# Minibinder designs against the desulfoferrodoxin ferrous iron-binding region

The starting design was a 78-residue minibinder with three helices and a short strand, modelled on the desulfoferrodoxin ferrous iron-binding region from Aquificae. No binder here was made or tested, so all structures and outcomes are predictions.

Target: MDRRDFIKKTILATGVFLGGGVTVSEITKAAEEKFPVFGPDLKSIGGRKHTPYVKAPKKVRAGEWFDVYVEVGYYHPHPNTMTHWIESVALWIDKFEVVKATFRATQGAPKALFTVKIDKPGNAILEGLGYCNLHGLWVSKPIILEVV

Starting design: SLEELFKELLEDYLEFVKEIKANGDAAEGGGSSAFAAMYDDEDYVSSGDVPDYSDEDLELYQFYQYLFNLLKQLMKQQ

The binder's first and third helices lay against the target's N-terminal helices and its surface around K95, F96 and P142. Between them, the second helix met target Y69. The strand and its flanking loops paired with the target backbone from V54 to K58, and acidic binder residues formed salt bridges with target R3, R4, K43 and K141.

1. V45K and G48A were evaluated together, and this binder was predicted to bind about as strongly as the starting design, which remained the running best. In the strand, binder K45 kept the valine's contacts and added a hydrogen bond to the backbone of target I144. In the next loop, A48 gained contact with the rings of target Y53 and Y75. These additions brought no clear benefit.

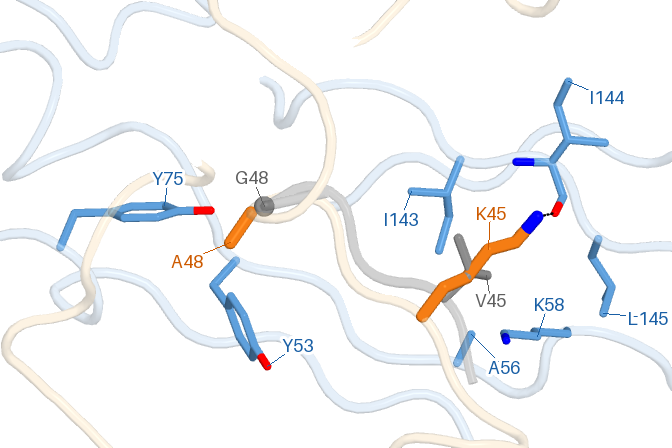
V45K and G48A near target Y53, K58, Y75 and I144, with old side chains gray, new ones orange and target residues blue. The close-ups each come from a single predicted structure, whose polar contacts are dashed; the text counts only contacts that most of the models share.

2. When Y13F and L60D were modelled, the complex was stabilized, and this design became the running best. In the first helix, binder F13 gave up a hydrogen bond to target E127 but stayed nestled among K95, I125, E127 and P142. In the third, D60 replaced a leucine's contact with target R4 by salt bridges to R3 and R4. Acid plausibly suited those arginines better, although neither mutation was tried alone.

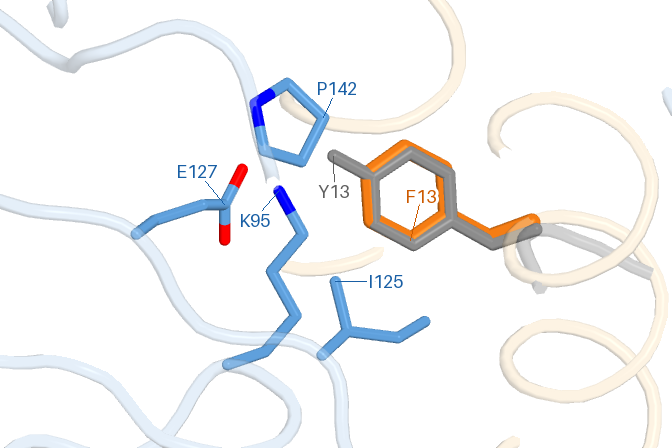
Y13F with target K95, I125, E127 and P142.

3. E42D with F68Y was predicted to reduce affinity compared with the running best, and the pair was dropped. Binder loop residue 42 still hydrogen-bonded to target K58 through its backbone, and Y68 in the third helix still leaned on target K95. Elsewhere, contacts shifted and binder Y61 lost its hydrogen bond to that lysine. The mutated residues' own contacts did not explain the decline.

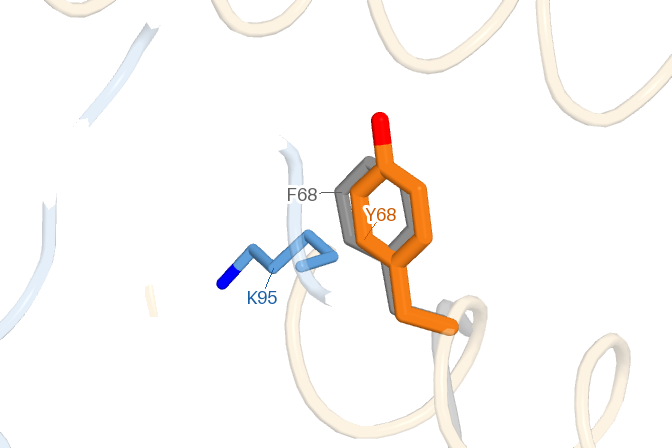
F68Y beside target K95.

4. In this binder, F6L and V45A reduced predicted binding, and neither was kept. Binder L6 in the first helix still touched target F96, though with a smaller, nonaromatic side chain. A45 preserved the strand's backbone bond to target A56 but no longer reached I143. Either reduction in hydrophobic surface could have contributed.

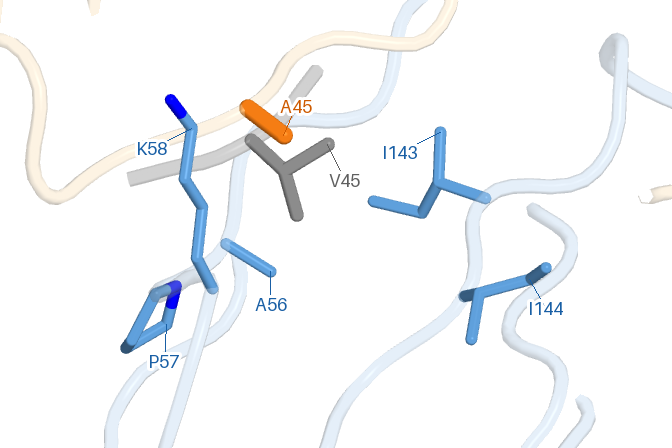
V45A near target A56, K58 and I143.

5. The next design carried G29S and S47D. It was expected to bind more weakly than the running best and was set aside. Binder loop residue 29 lost its marginal contact with target Y74. Just past the strand, D47 retained the serine's hydrogen bonds to target V54 and Y75 and added contacts with Y53, K141 and I143. However, binder V45 lost touch with target I143, suggesting that the larger, charged residue may have disturbed its neighbours.

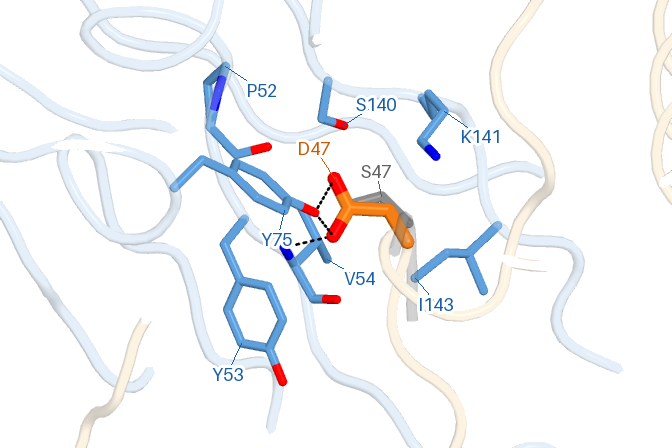
S47D among target Y53, V54, Y75, K141 and I143.

6. Modelling E8Q and Y39F left the complex about as stable as before, so the running best stood. Binder residue 8, in the first helix, only grazed target F6 in either form. In the second helix, residue 39 moved from target L113 to K55, adding a backbone hydrogen bond there. The tyrosine hydroxyl appeared dispensable.

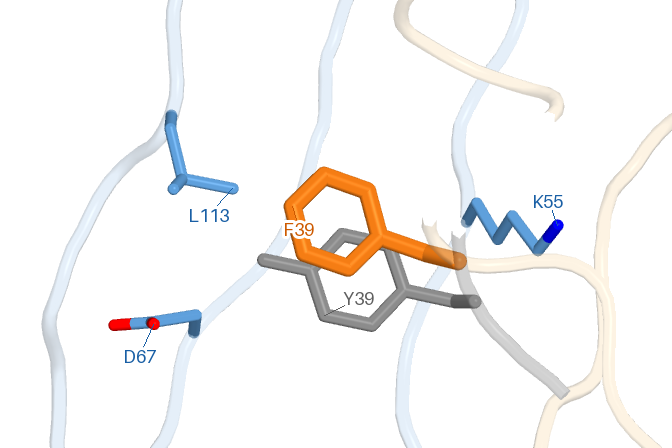
Y39F with target K55, D67 and L113.

7. S46F with Y66I was predicted to lower affinity relative to the running best and was not carried forward. In the strand, binder F46 met the same target residues as the serine, Y53 and K55, so its bulk found no new partner. In the third helix, residue 66 shifted from target T28 to A31 and E32. Binder Y53 also lost contact with target K141. The cost could not be assigned to either mutation.

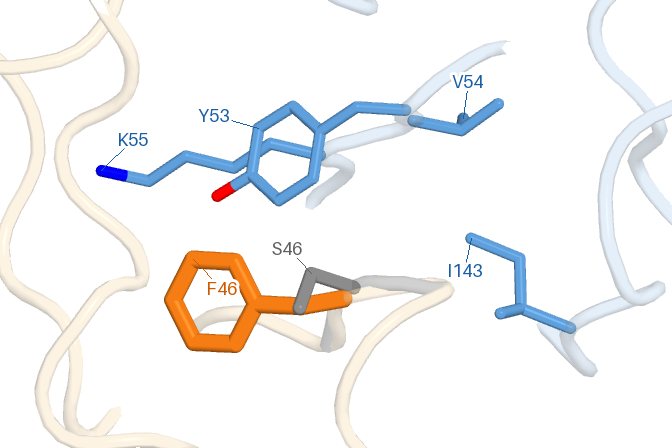
S46F near target Y53 and K55.

8. K21E and Q73E boosted predicted binding, making this design the running best. Binder residue 21, in the first helix, went from no lasting contact to brushing target I143 and I144. In the third helix, E73 kept the glutamine's contact with target F35 and gained a salt bridge to K34. Binder L58 also settled against target G39 and P40. The salt bridge was a plausible contributor, but both mutations made the binder more negative, which may have suited this lysine-rich target.

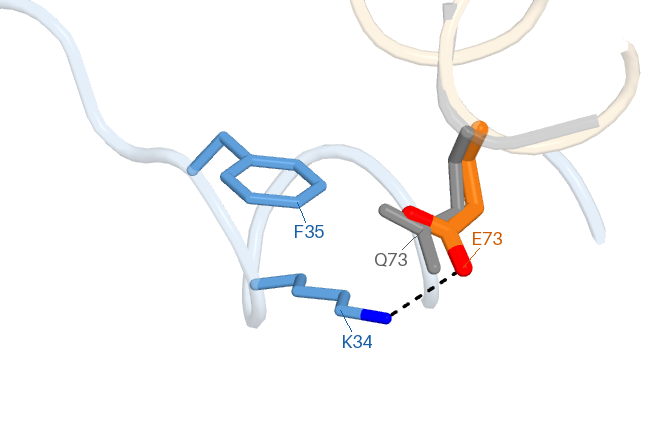
Q73E with target K34 and F35.

9. V45F and Y53Q were evaluated next. This binder was predicted to bind far more weakly than the running best and was discarded. Binder F45 kept the valine's contacts along the strand. In the loop before the third helix, the binder's Y53 ring had rested on target P40 and K141, whereas Q53 made only a backbone hydrogen bond to K43. Losing that ring was a likely cause, though strain from the larger F45 could not be excluded.

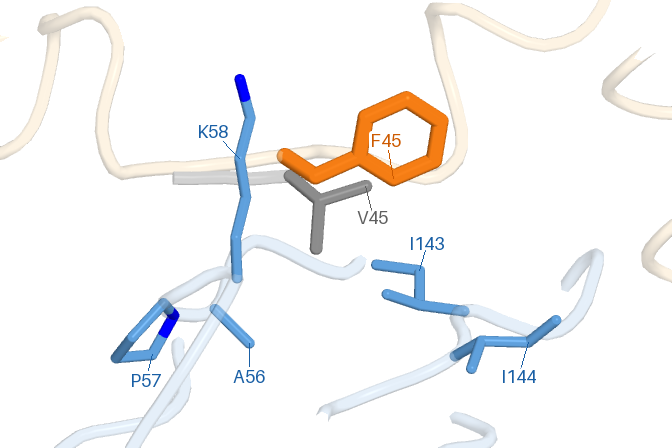
V45F near target A56, K58 and I143.

10. When P51D and Y66N were modelled, the complex was destabilized, and the running best was retained. Binder loop residue 51 lost its faint contact with target K141, and neighbouring V50 stopped resting on that lysine. N66 gave up the tyrosine's contacts with target T28 and E32 and only skimmed A31. A loop loosened by removing proline, a shorter reach at position 66, or both might have been responsible.

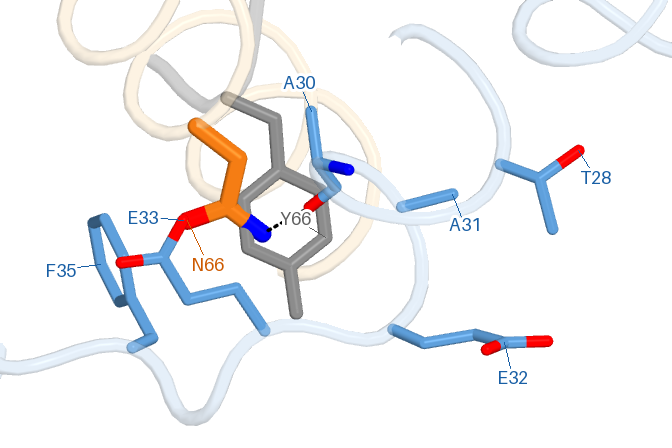
Y66N near target T28, A31 and E32.

11. D43E with F68L was predicted to reduce affinity sharply against the running best, and both were dropped. Just before the strand, binder E43 kept the backbone pairing with target K58. L68 still touched target K95 but offered no flat ring for the lysine's long side chain. Binder L58 also lost its hold on target G39 and P40. The mutated residues kept their partners, so the size of the loss was hard to explain from contacts.

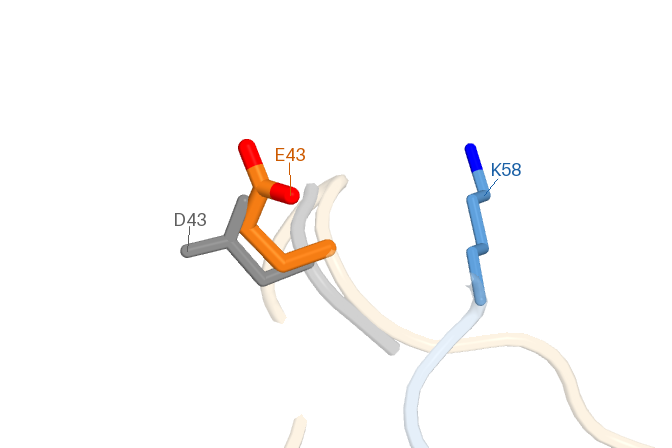
D43E beside target K58.

12. In this binder, G29A and E42Q left predicted binding essentially unaltered, and the running best stayed. Binder loop residue 29 had no persistent target contact before or after. Residue 42 bonded to target K58 through its backbone, which probably explains why its charge could be removed.

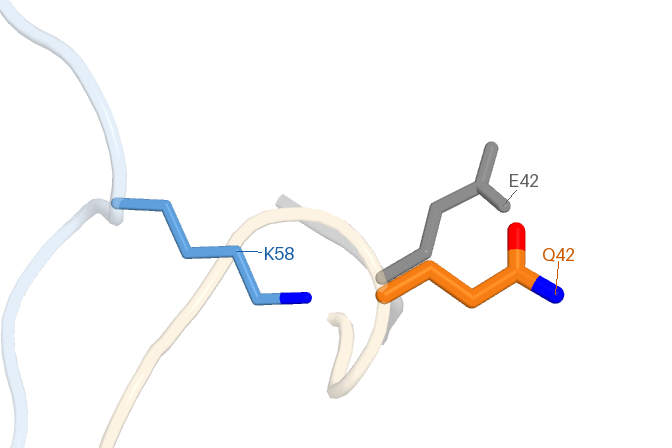
E42Q beside target K58.

13. A design with A36R and F63H was expected to bind about as strongly as the running best and did not replace it. In the second helix, binder A36 had touched target Y53 and Y69 and hydrogen-bonded to K55, but R36 held none of these. In the third, H63 lost the phenylalanine's contact with target R4 and scarcely reached I7. The contacts did not explain why these losses were tolerated.

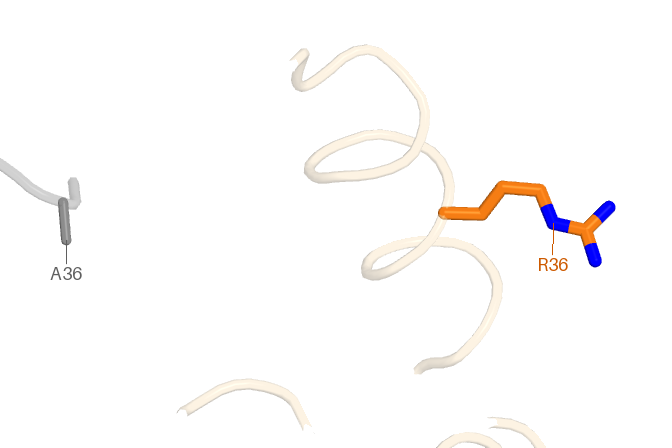
A36R, with the old binder laid onto the new pose and no target residue close enough to draw.

14. When Y53D and K72D were modelled, the complex was greatly destabilized, and the design was rejected. No reliable binding pose emerged, so its new contacts were unknown. Binder Y53 had lain against target P40 and K141, while K72 in the third helix had bonded to the backbone of target K95 and rested on F96. Aspartate lacks both the ring and the long, hydrogen-bond-donating chain. Together with design 9, this suggested that binder Y53 mattered, although it was never changed alone.

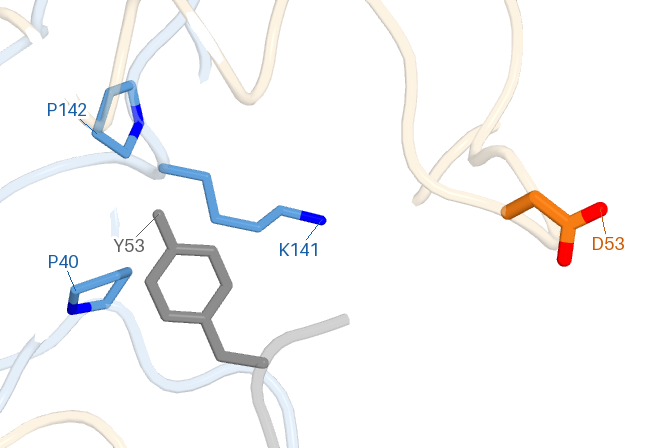
Y53D near target P40, K141 and P142, with the variant laid onto the earlier design's pose.

15. D43E with V45A was predicted to roughly preserve affinity, leaving the running best in place. Both binder residues kept their backbone bonds to target K58 and A56, while A45 again lost I143. Tolerance of D43E here pointed to F68L as the likelier problem in design 11. It likewise cast suspicion on F6L in design 4, though that design had a different parent.

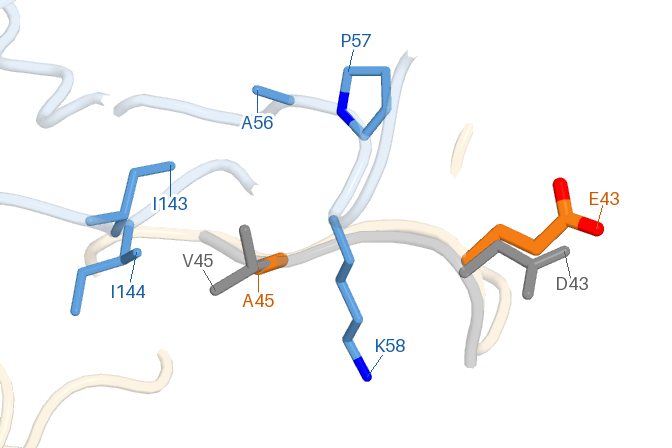
V45A and D43E near target A56, K58 and I143.

16. In this binder, F63L and Y66Q made little difference to predicted binding and were not adopted. Along the third helix, binder L63 kept target I7 but lost R4, and Q66 kept E32 but lost T28. Neither ring seemed essential. Glutamine may have filled position 66 better than isoleucine or asparagine, but the accompanying mutations differed.

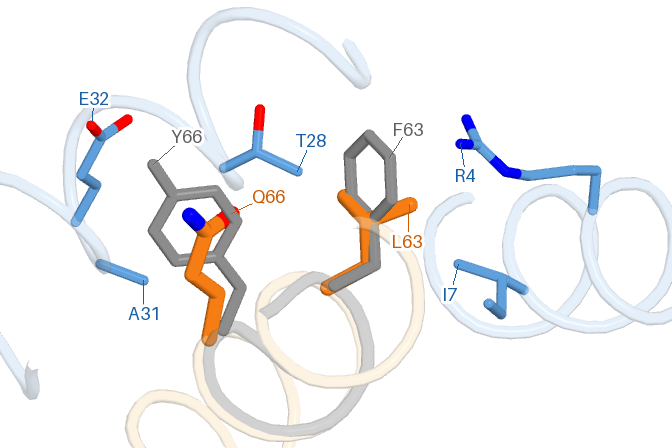
Y66Q and F63L with target R4, I7, T28, A31 and E32.

17. D12S and G48N were evaluated, and this binder was predicted to match the running best approximately, so neither was kept. Binder S12 in the first helix still touched target F6. N48 turned the glycine's slight loop contacts into packing against target Y53 and Y75, with hydrogen bonds to Y74 and Y75. As in design 1, more contact at this position gave no clear gain.

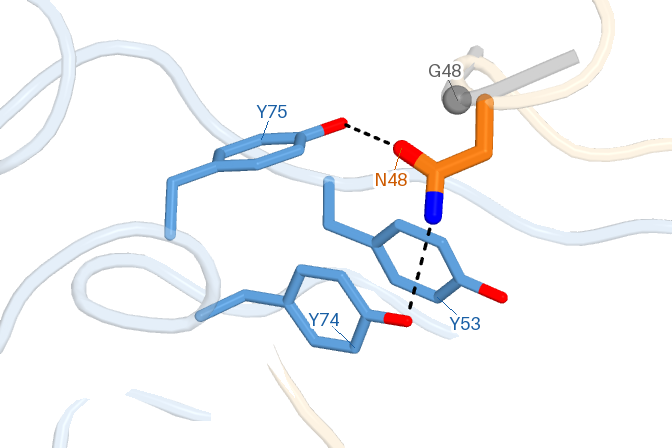
G48N with target Y53, Y74 and Y75.

Design 8 was the best overall, carrying Y13F, K21E, L60D and Q73E. It was predicted to bind more strongly than the starting design, with a confidently modelled interface.

Final design: SLEELFKELLEDFLEFVKEIEANGDAAEGGGSSAFAAMYDDEDYVSSGDVPDYSDEDLEDYQFYQYLFNLLKELMKQQ

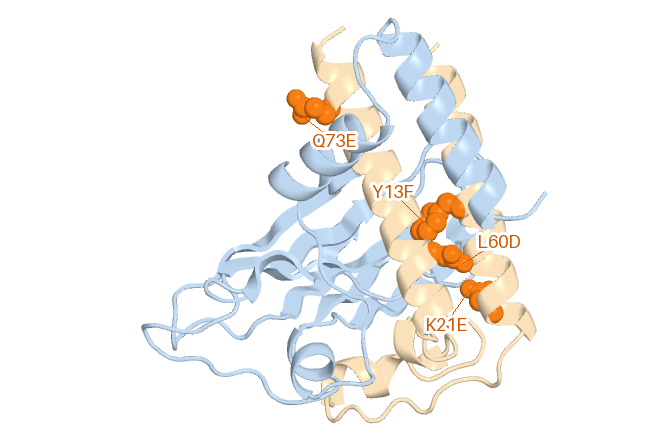
The final complex, with the target pale blue, the binder pale orange and side chains that differ from the start as orange spheres.

The predictions favored acidic side chains facing the target's basic residues, notably binder D60 at target R3 and R4 and binder E73 at target K34. They also favored keeping aromatic rings at binder Y53, against target P40 and K141, and at binder F68, against target K95. Binder F13 sat by target I125 and P142 without needing a hydroxyl. Binder F6 and K72, both against target F96, also seemed worth preserving. Because mutations came in pairs, all these assignments remain inferences.

Binder residues 42, 43 and 45 held the target's strand edge largely through backbone bonds and accepted some side-chain changes, as did positions 39, 48 and 63. Extra contacts at 45 and 48 brought no predicted advantage. The models argued against replacing binder Y53 with a smaller polar residue, swapping F68 for leucine or tyrosine, or adding acid indiscriminately, since designs with aspartate at binder 47, 51, 53 or 72 all fared worse.